Designing an antibody against an RNA recognition motif

The target was an RNA recognition motif (RRM) from Multiple RNA-binding domain-containing protein 1 of Kluyveromyces lactis. The site spanned strands bearing phenylalanines and lysines, together with the neighbouring loops.

Target sequence: VSIFIKNLNFSTTSQQLTEKFKPFNGFVVAQVKTKPDPKQPGKTLSMGFGFAEFKTKEQANAVISAMEGTILDGHKLQLKLSHR

The binder was an antibody Fv, with heavy and light chains each numbered sequentially.

Starting sequences: VH: EVQLQQSGAELVKPGASVKISCKASGYDITEHPMNWVKQSRGKSLEWIGYIFPEYDDENYNQRFKGKATLTVDKSSSTAYIQLNSLTSEDSAVYYCARMSDYQTYAMAYWGQGTSVTVSS VL: DIVMTQTTSSLSASLGDRVTISCRASQDISNYLNWYQQKPDGTVKLLLYYAKDLQSGVPSRFSGSGSGTDYSLTISNLEPEDIATYYCQQGYDLPLTFGGGTKLEIK

Co-folded model of the target and the binder:
């Protein structure tokens, strides 16, 4: 079950997301979505969103309740369930 | 290269509905959110909302809830806006615009615009 | 809603001039401000994002400055193709909002 995470600072990395969400029961993986940087070939830019996957919907909902609106790198996180 | 091609001008009567298309090429339409923007004659740009089909995420400006419905047909790489219960206040040019990211909310690629005229 | 104000609605300048267009937000938007050019035929193009970052393919004579609530777009060495209306847009909070626009004319 996937959690969609928006309003990420461009500097927030997949590793930072992982460290933030890993302590919750049922954690599988977290990633920041990126795109190629047109100004620097071979480099990527954050798209300002990512996802965190959990084993069950109940675990994901508990994480959303705990993490919605918390600050990461100066930005207030926005979370919702996603099926993708 | 990324291109957004919108359907042609519409002349419609009050109370009708209209559906404007925005065909995307040069990228996978499901990988970026698509915005819609209204510009009334002689006025500024007004954000209607966005849809991001890959993550089932959409958001509407409250002023357009009930007026506008955003959809995407992945198989044809086309985004749509449907406008209902048209009045003269809905007469405007409507643009689709691809959102770059969720931090800046910048719109890097725009369609050419579609003129809608609601005549009495 | 965050209100974006472009006090100057119309501006005339000569070719080769340096022109500055101002934009003010009703609250601190932390540089989440984008600039657009709308040509007379209606085509719209992103010029700058995050207040100062130049979009790919935009000439370097376009630059951005400012912070907090006050932002500016500067066009150096004005050229004929710069005849357009310029809009700021905040990307800090939803709903996204635009300034009223500044129409640039060349004498």

Every structure here, and every gain, loss or tie, was estimated by computation rather than measured. Each candidate was compared with the baseline, the best design up to that point.

The first candidate had tryptophan in place of heavy Tyr102, in CDR-H3. The tyrosine lay against target Phe4, Lys6, Gly48 and Phe49 and shared a backbone hydrogen bond with Met47. The mutation was predicted to render the binder less potent than the baseline. No reliable bound structure emerged, perhaps because the larger ring did not fit this closely surrounded spot.

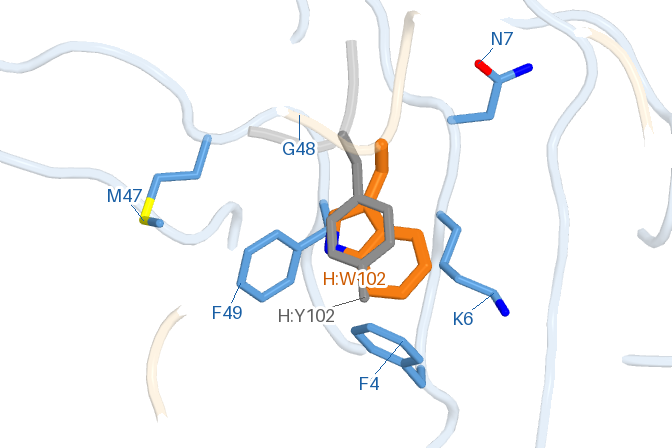
Tryptophan (orange) in place of heavy Tyr102 (gray), with target residues including Phe4, Lys6 and Phe49 in blue. Dashes in these pictures mark polar contacts in a single prediction; the text follows the consensus of the predictions, so the two can differ.

Next came phenylalanine in place of heavy Tyr102, with lysine in place of heavy Gln103. The glutamine touched target Asn9, Phe10 and His75 and hydrogen-bonded to the Phe10 backbone. For this variant, the computed strength of binding shrank, and its placement was uncertain. Either the missing hydroxyl or the positive charge added near a lysine-rich target could have been responsible.

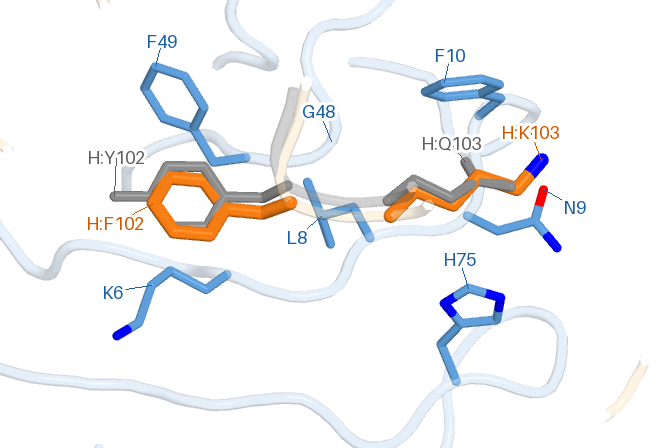
Phenylalanine and lysine in place of heavy Tyr102 and Gln103, near target Phe10, Phe49 and His75.

Another candidate put glycine in place of light Leu54, in CDR-L2, whose backbone hydrogen-bonded to target Lys39. According to the structural model, binding was essentially unaffected, and the baseline stayed. The bond survived, as one would expect of a contact that needs no side chain.

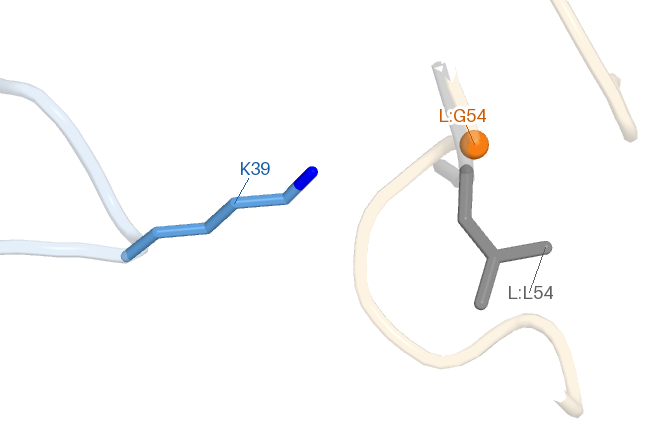
Glycine in place of light Leu54, beside target Lys39.

Two heavy mutations followed: tryptophan in place of Tyr55, which rested on target Phe4 and Phe49 from CDR-H2, and serine in place of Gln103, at the target's Phe10 loop. The pair was predicted to make the binder more potent and became the baseline. Tryptophan additionally reached target Lys33, Phe51 and Arg84, while serine hydrogen-bonded to the backbones of Leu8 and Phe10. Elsewhere, heavy Tyr105 gained a hydrogen bond to target Asn7, and light Tyr32 one to Asn9. Broader aromatic cover or a closer fit at the loop might have helped; this candidate could not separate them.

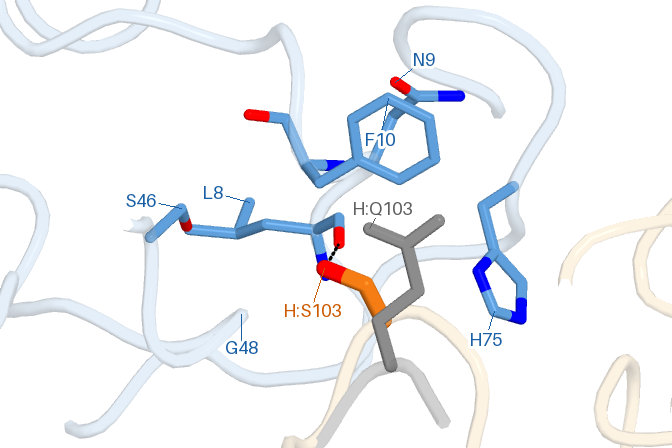
Serine in place of heavy Gln103, near target Leu8, Asn9 and Phe10.

The following candidate placed arginine at heavy Tyr102, still against target Phe4, Lys6 and Phe49, and tryptophan at light Asp53, which had no consistent contact. Its predicted strength of binding fell sharply, and the complex could not be modelled with confidence. Arginine near target Lys6 was a plausible cause, though the tryptophan was never tested alone.

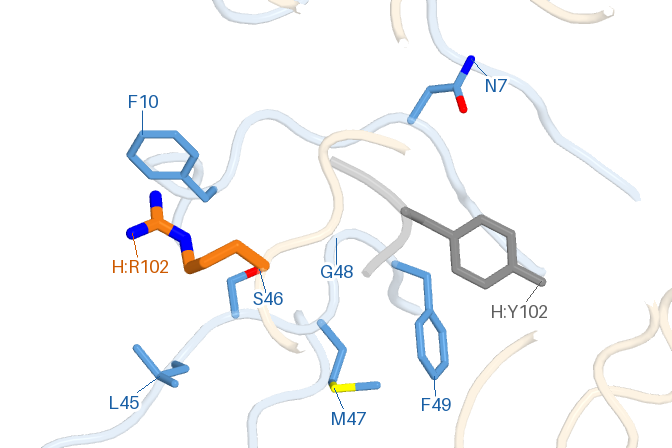
Arginine in place of heavy Tyr102, laid onto the earlier design's pose near target Met47, Gly48 and Phe49.

Leucine in place of heavy Trp55, on the target's phenylalanine patch, was then paired with methionine in place of heavy Asp57. The aspartate touched target Phe4 and formed salt bridges with Lys6 and Lys80. In the structural model, binding decreased greatly, with no dependable arrangement of the partners. An aromatic ring and a negative charge had gone together, and either loss might have mattered.

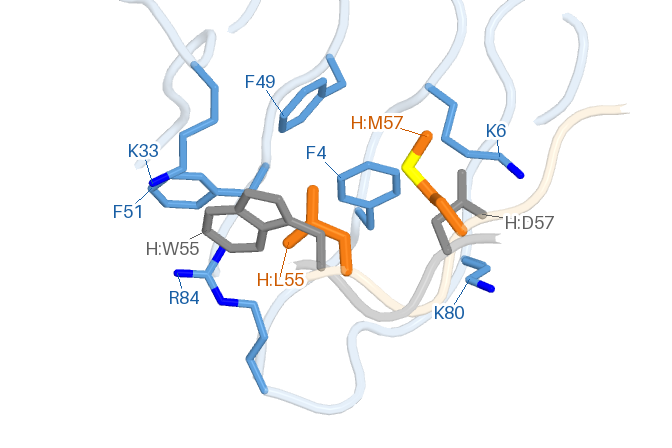
Leucine and methionine in place of heavy Trp55 and Asp57, near target Phe4, Lys6, Phe49 and Lys80.

In CDR-L3, leucine was tried in place of light Asp93, which formed a salt bridge with target Lys76. The binder was predicted to be about as potent as the baseline, which was retained. Leucine made no lasting contact, so the bridge apparently contributed little, as is common for charge pairs exposed to water.

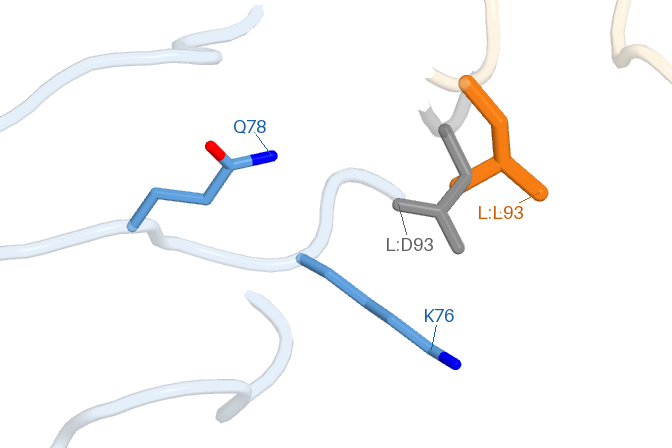
Leucine in place of light Asp93, near target Lys76 and Gln78.

One position along, glutamine went in place of light Leu94, which only grazed target Gln78. For this variant, the modelled strength of binding grew, and it became the baseline. The new amide hydrogen-bonded to Gln78, probably suiting that polar neighbour better than a hydrocarbon side chain had.

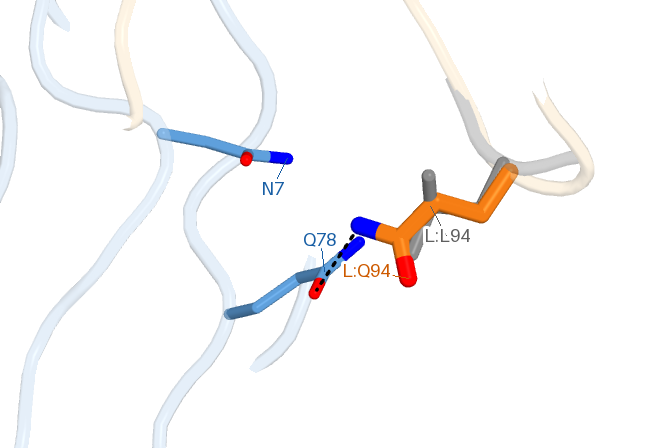
Glutamine in place of light Leu94, near target Asn7 and Gln78.

The next candidate had phenylalanine in place of heavy Trp55, then touching target Phe4, Lys33 and Phe49, and glycine in place of heavy Asp57, the partner of target Lys6 and Lys80. According to the model, binding dropped steeply, and no trustworthy complex was obtained. Since position 55 remained aromatic, suspicion fell on the lost aspartate, although the pair could not settle the question.

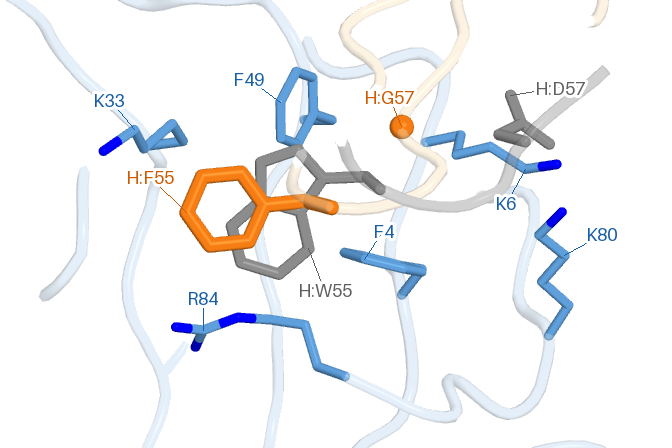
Phenylalanine and glycine in place of heavy Trp55 and Asp57, near target Phe4, Lys6, Phe49 and Lys80.

Tyrosine was then put in place of heavy Ser100, a CDR-H3 residue that brushed target Lys35 and Met47. This was predicted to render the binder far less potent. Tyrosine still skimmed Lys35, so the contacts did not explain the loss. Its bulk may have disturbed the antibody's loop.

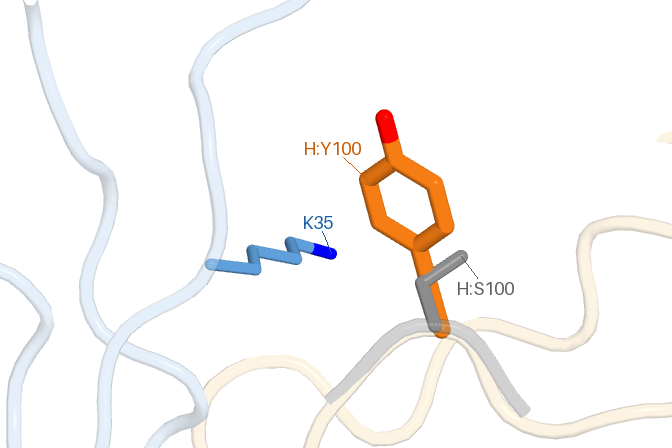
Tyrosine in place of heavy Ser100, beside target Lys35.

Another candidate carried only glutamine in place of heavy Asp57, between target Lys6 and Lys80. Its computed strength of binding shrank greatly, and its position on the target was unresolved. Glutamine is polar but uncharged, which suggested that the two lysines needed a negative partner. Methionine and glycine had lacked that charge too.

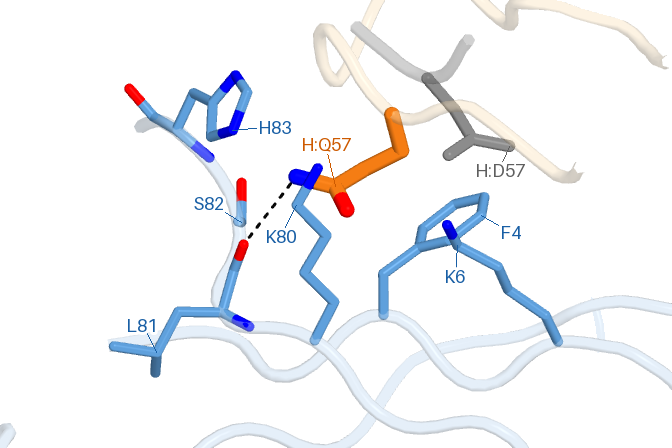
Glutamine in place of heavy Asp57, near target Phe4, Lys6 and Lys80.

In CDR-L1, glutamine was tried in place of light Tyr32, which leaned on target His75 and hydrogen-bonded to it and to Asn9. According to the structural model, binding increased, and the mutation joined the baseline. Glutamine stayed against His75 and hydrogen-bonded to target Asn7. Light Ser30 gained a bond to the target's Gly74 backbone and light Tyr50 one to His75, while light Tyr92 lost its hold on His75. Heavy Tyr105 moved its bond from target Asn7 to Gln78. The slimmer side chain seemed to let this polar network rearrange favorably.

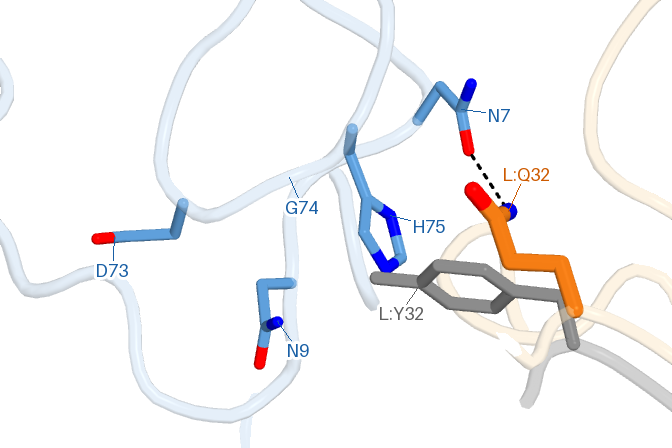
Glutamine in place of light Tyr32, near target Asn7, Asn9 and His75.

Tyrosine was then restored in place of heavy Trp55, which covered target Phe4, Lys33, Phe49 and Phe51. The binder was predicted to be roughly equally potent, and tryptophan stayed. Tyrosine lost Lys33 but reached all three phenylalanines, so either ring appeared adequate. This hinted that heavy Ser103 had driven the earlier paired gain, though the light chain had changed since.

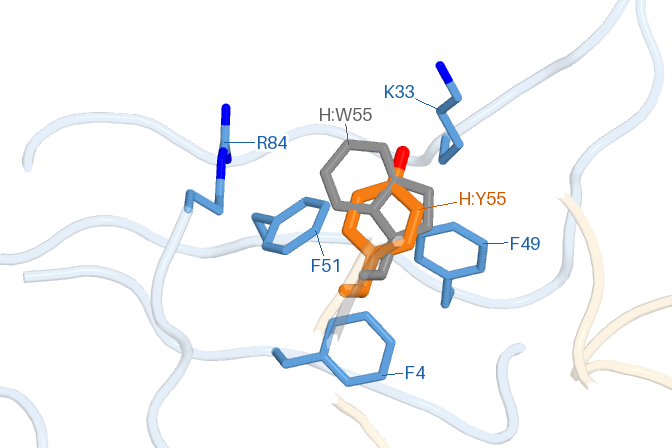
Tyrosine in place of heavy Trp55, near target Phe4, Lys33, Phe49 and Phe51.

Glycine was next put in place of heavy Tyr105, which rested against target Asn7 and hydrogen-bonded to Gln78. For this variant, the predicted strength of binding fell a long way. Glycine made no stable contact, and two other hydrogen bonds vanished: heavy Tyr102 to the target's Asn7 backbone, and light Gln94 to target Gln78. The tyrosine probably braced its neighbours as well as making its own contacts.

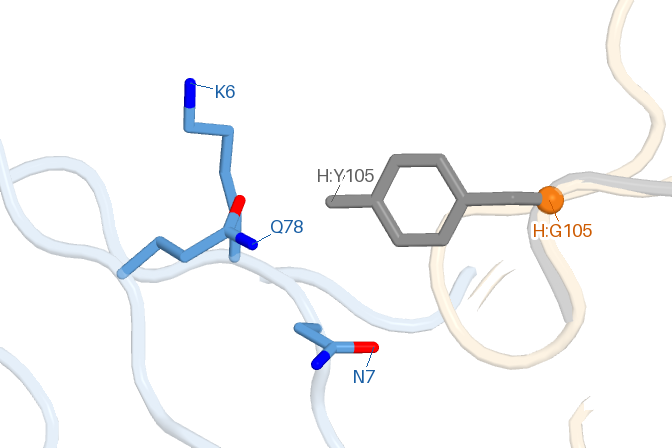
Glycine in place of heavy Tyr105, near target Lys6, Asn7 and Gln78.

Another candidate had leucine in place of heavy Asp56, whose contact with target Lys80 was a backbone hydrogen bond. The model left binding about the same, and the baseline held. Leucine lay against target Arg84 instead. Unlike heavy Asp57, this aspartate had formed no salt bridge, which may explain why it was replaceable.

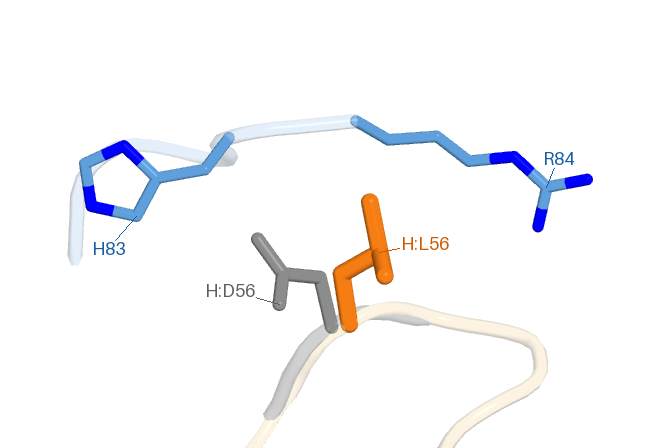
Leucine in place of heavy Asp56, near target His83 and Arg84.

Tyrosine in place of heavy Ser100, which grazed target Lys35, was also combined with leucine in place of light Asp93, the salt-bridge partner of target Lys76. The pair was predicted to make the binder much less potent. Both new residues made only glancing contact with those lysines. Heavy Trp55 lost target Phe51, and heavy Tyr102 and light Tyr92 lost backbone hydrogen bonds involving target Asn7. The separate tests on earlier baselines pointed to the tyrosine as the likelier cause.

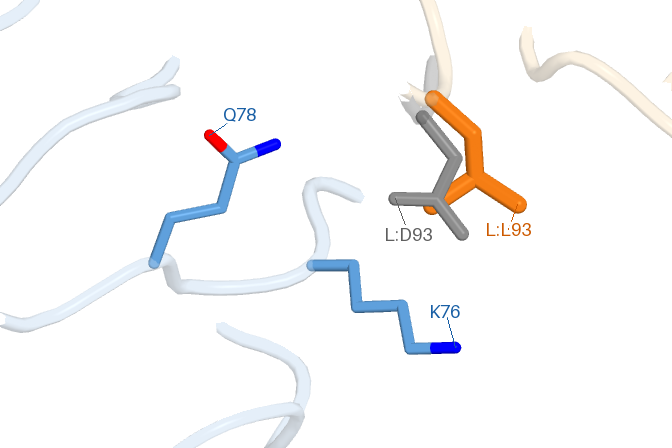
Leucine in place of light Asp93, with target Lys76 and Gln78.

The best design therefore carried four mutations: tryptophan in place of heavy Tyr55, serine in place of heavy Gln103, and glutamine in place of both light Tyr32 and light Leu94. Its predicted binding was far better than the starting design's, and its interface was modelled with confidence.

Final sequences: VH: EVQLQQSGAELVKPGASVKISCKASGYDITEHPMNWVKQSRGKSLEWIGYIFPEWDDENYNQRFKGKATLTVDKSSSTAYIQLNSLTSEDSAVYYCARMSDYSTYAMAYWGQGTSVTVSS VL: DIVMTQTTSSLSASLGDRVTISCRASQDISNQLNWYQQKPDGTVKLLLYYAKDLQSGVPSRFSGSGSGTDYSLTISNLEPEDIATYYCQQGYDQPLTFGGGTKLEIK

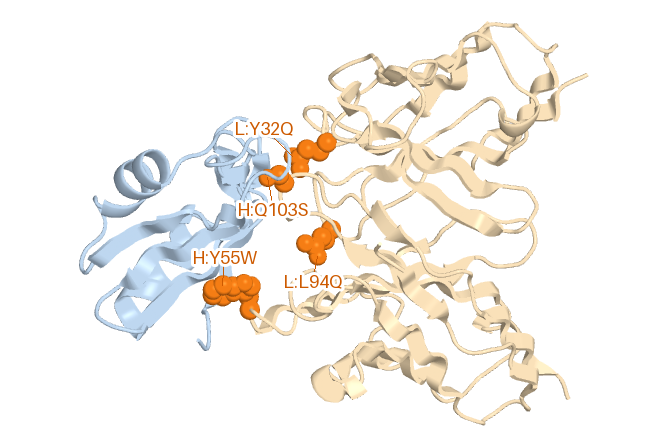
The final complex, with the target pale blue, the binder pale orange and the mutated side chains as orange spheres.

Overall, the predictions favored aromatic cover for the target's phenylalanines, with tyrosine at heavy 102 and tryptophan or tyrosine at heavy 55, and an aspartate at heavy 57 to pair with target Lys6 and Lys80. Around target Asn7, Phe10, His75 and Gln78, they favored hydrogen-bonding side chains: tyrosine at heavy 105, glutamines at light 32 and 94, and probably serine at heavy 103. Light 54, light 93 and heavy 56 each tolerated the replacement tried. The changes to avoid, by these predictions, were removing the charge at heavy 57, replacing heavy Tyr102, stripping the side chain from heavy 105, and putting a bulky ring at heavy 100.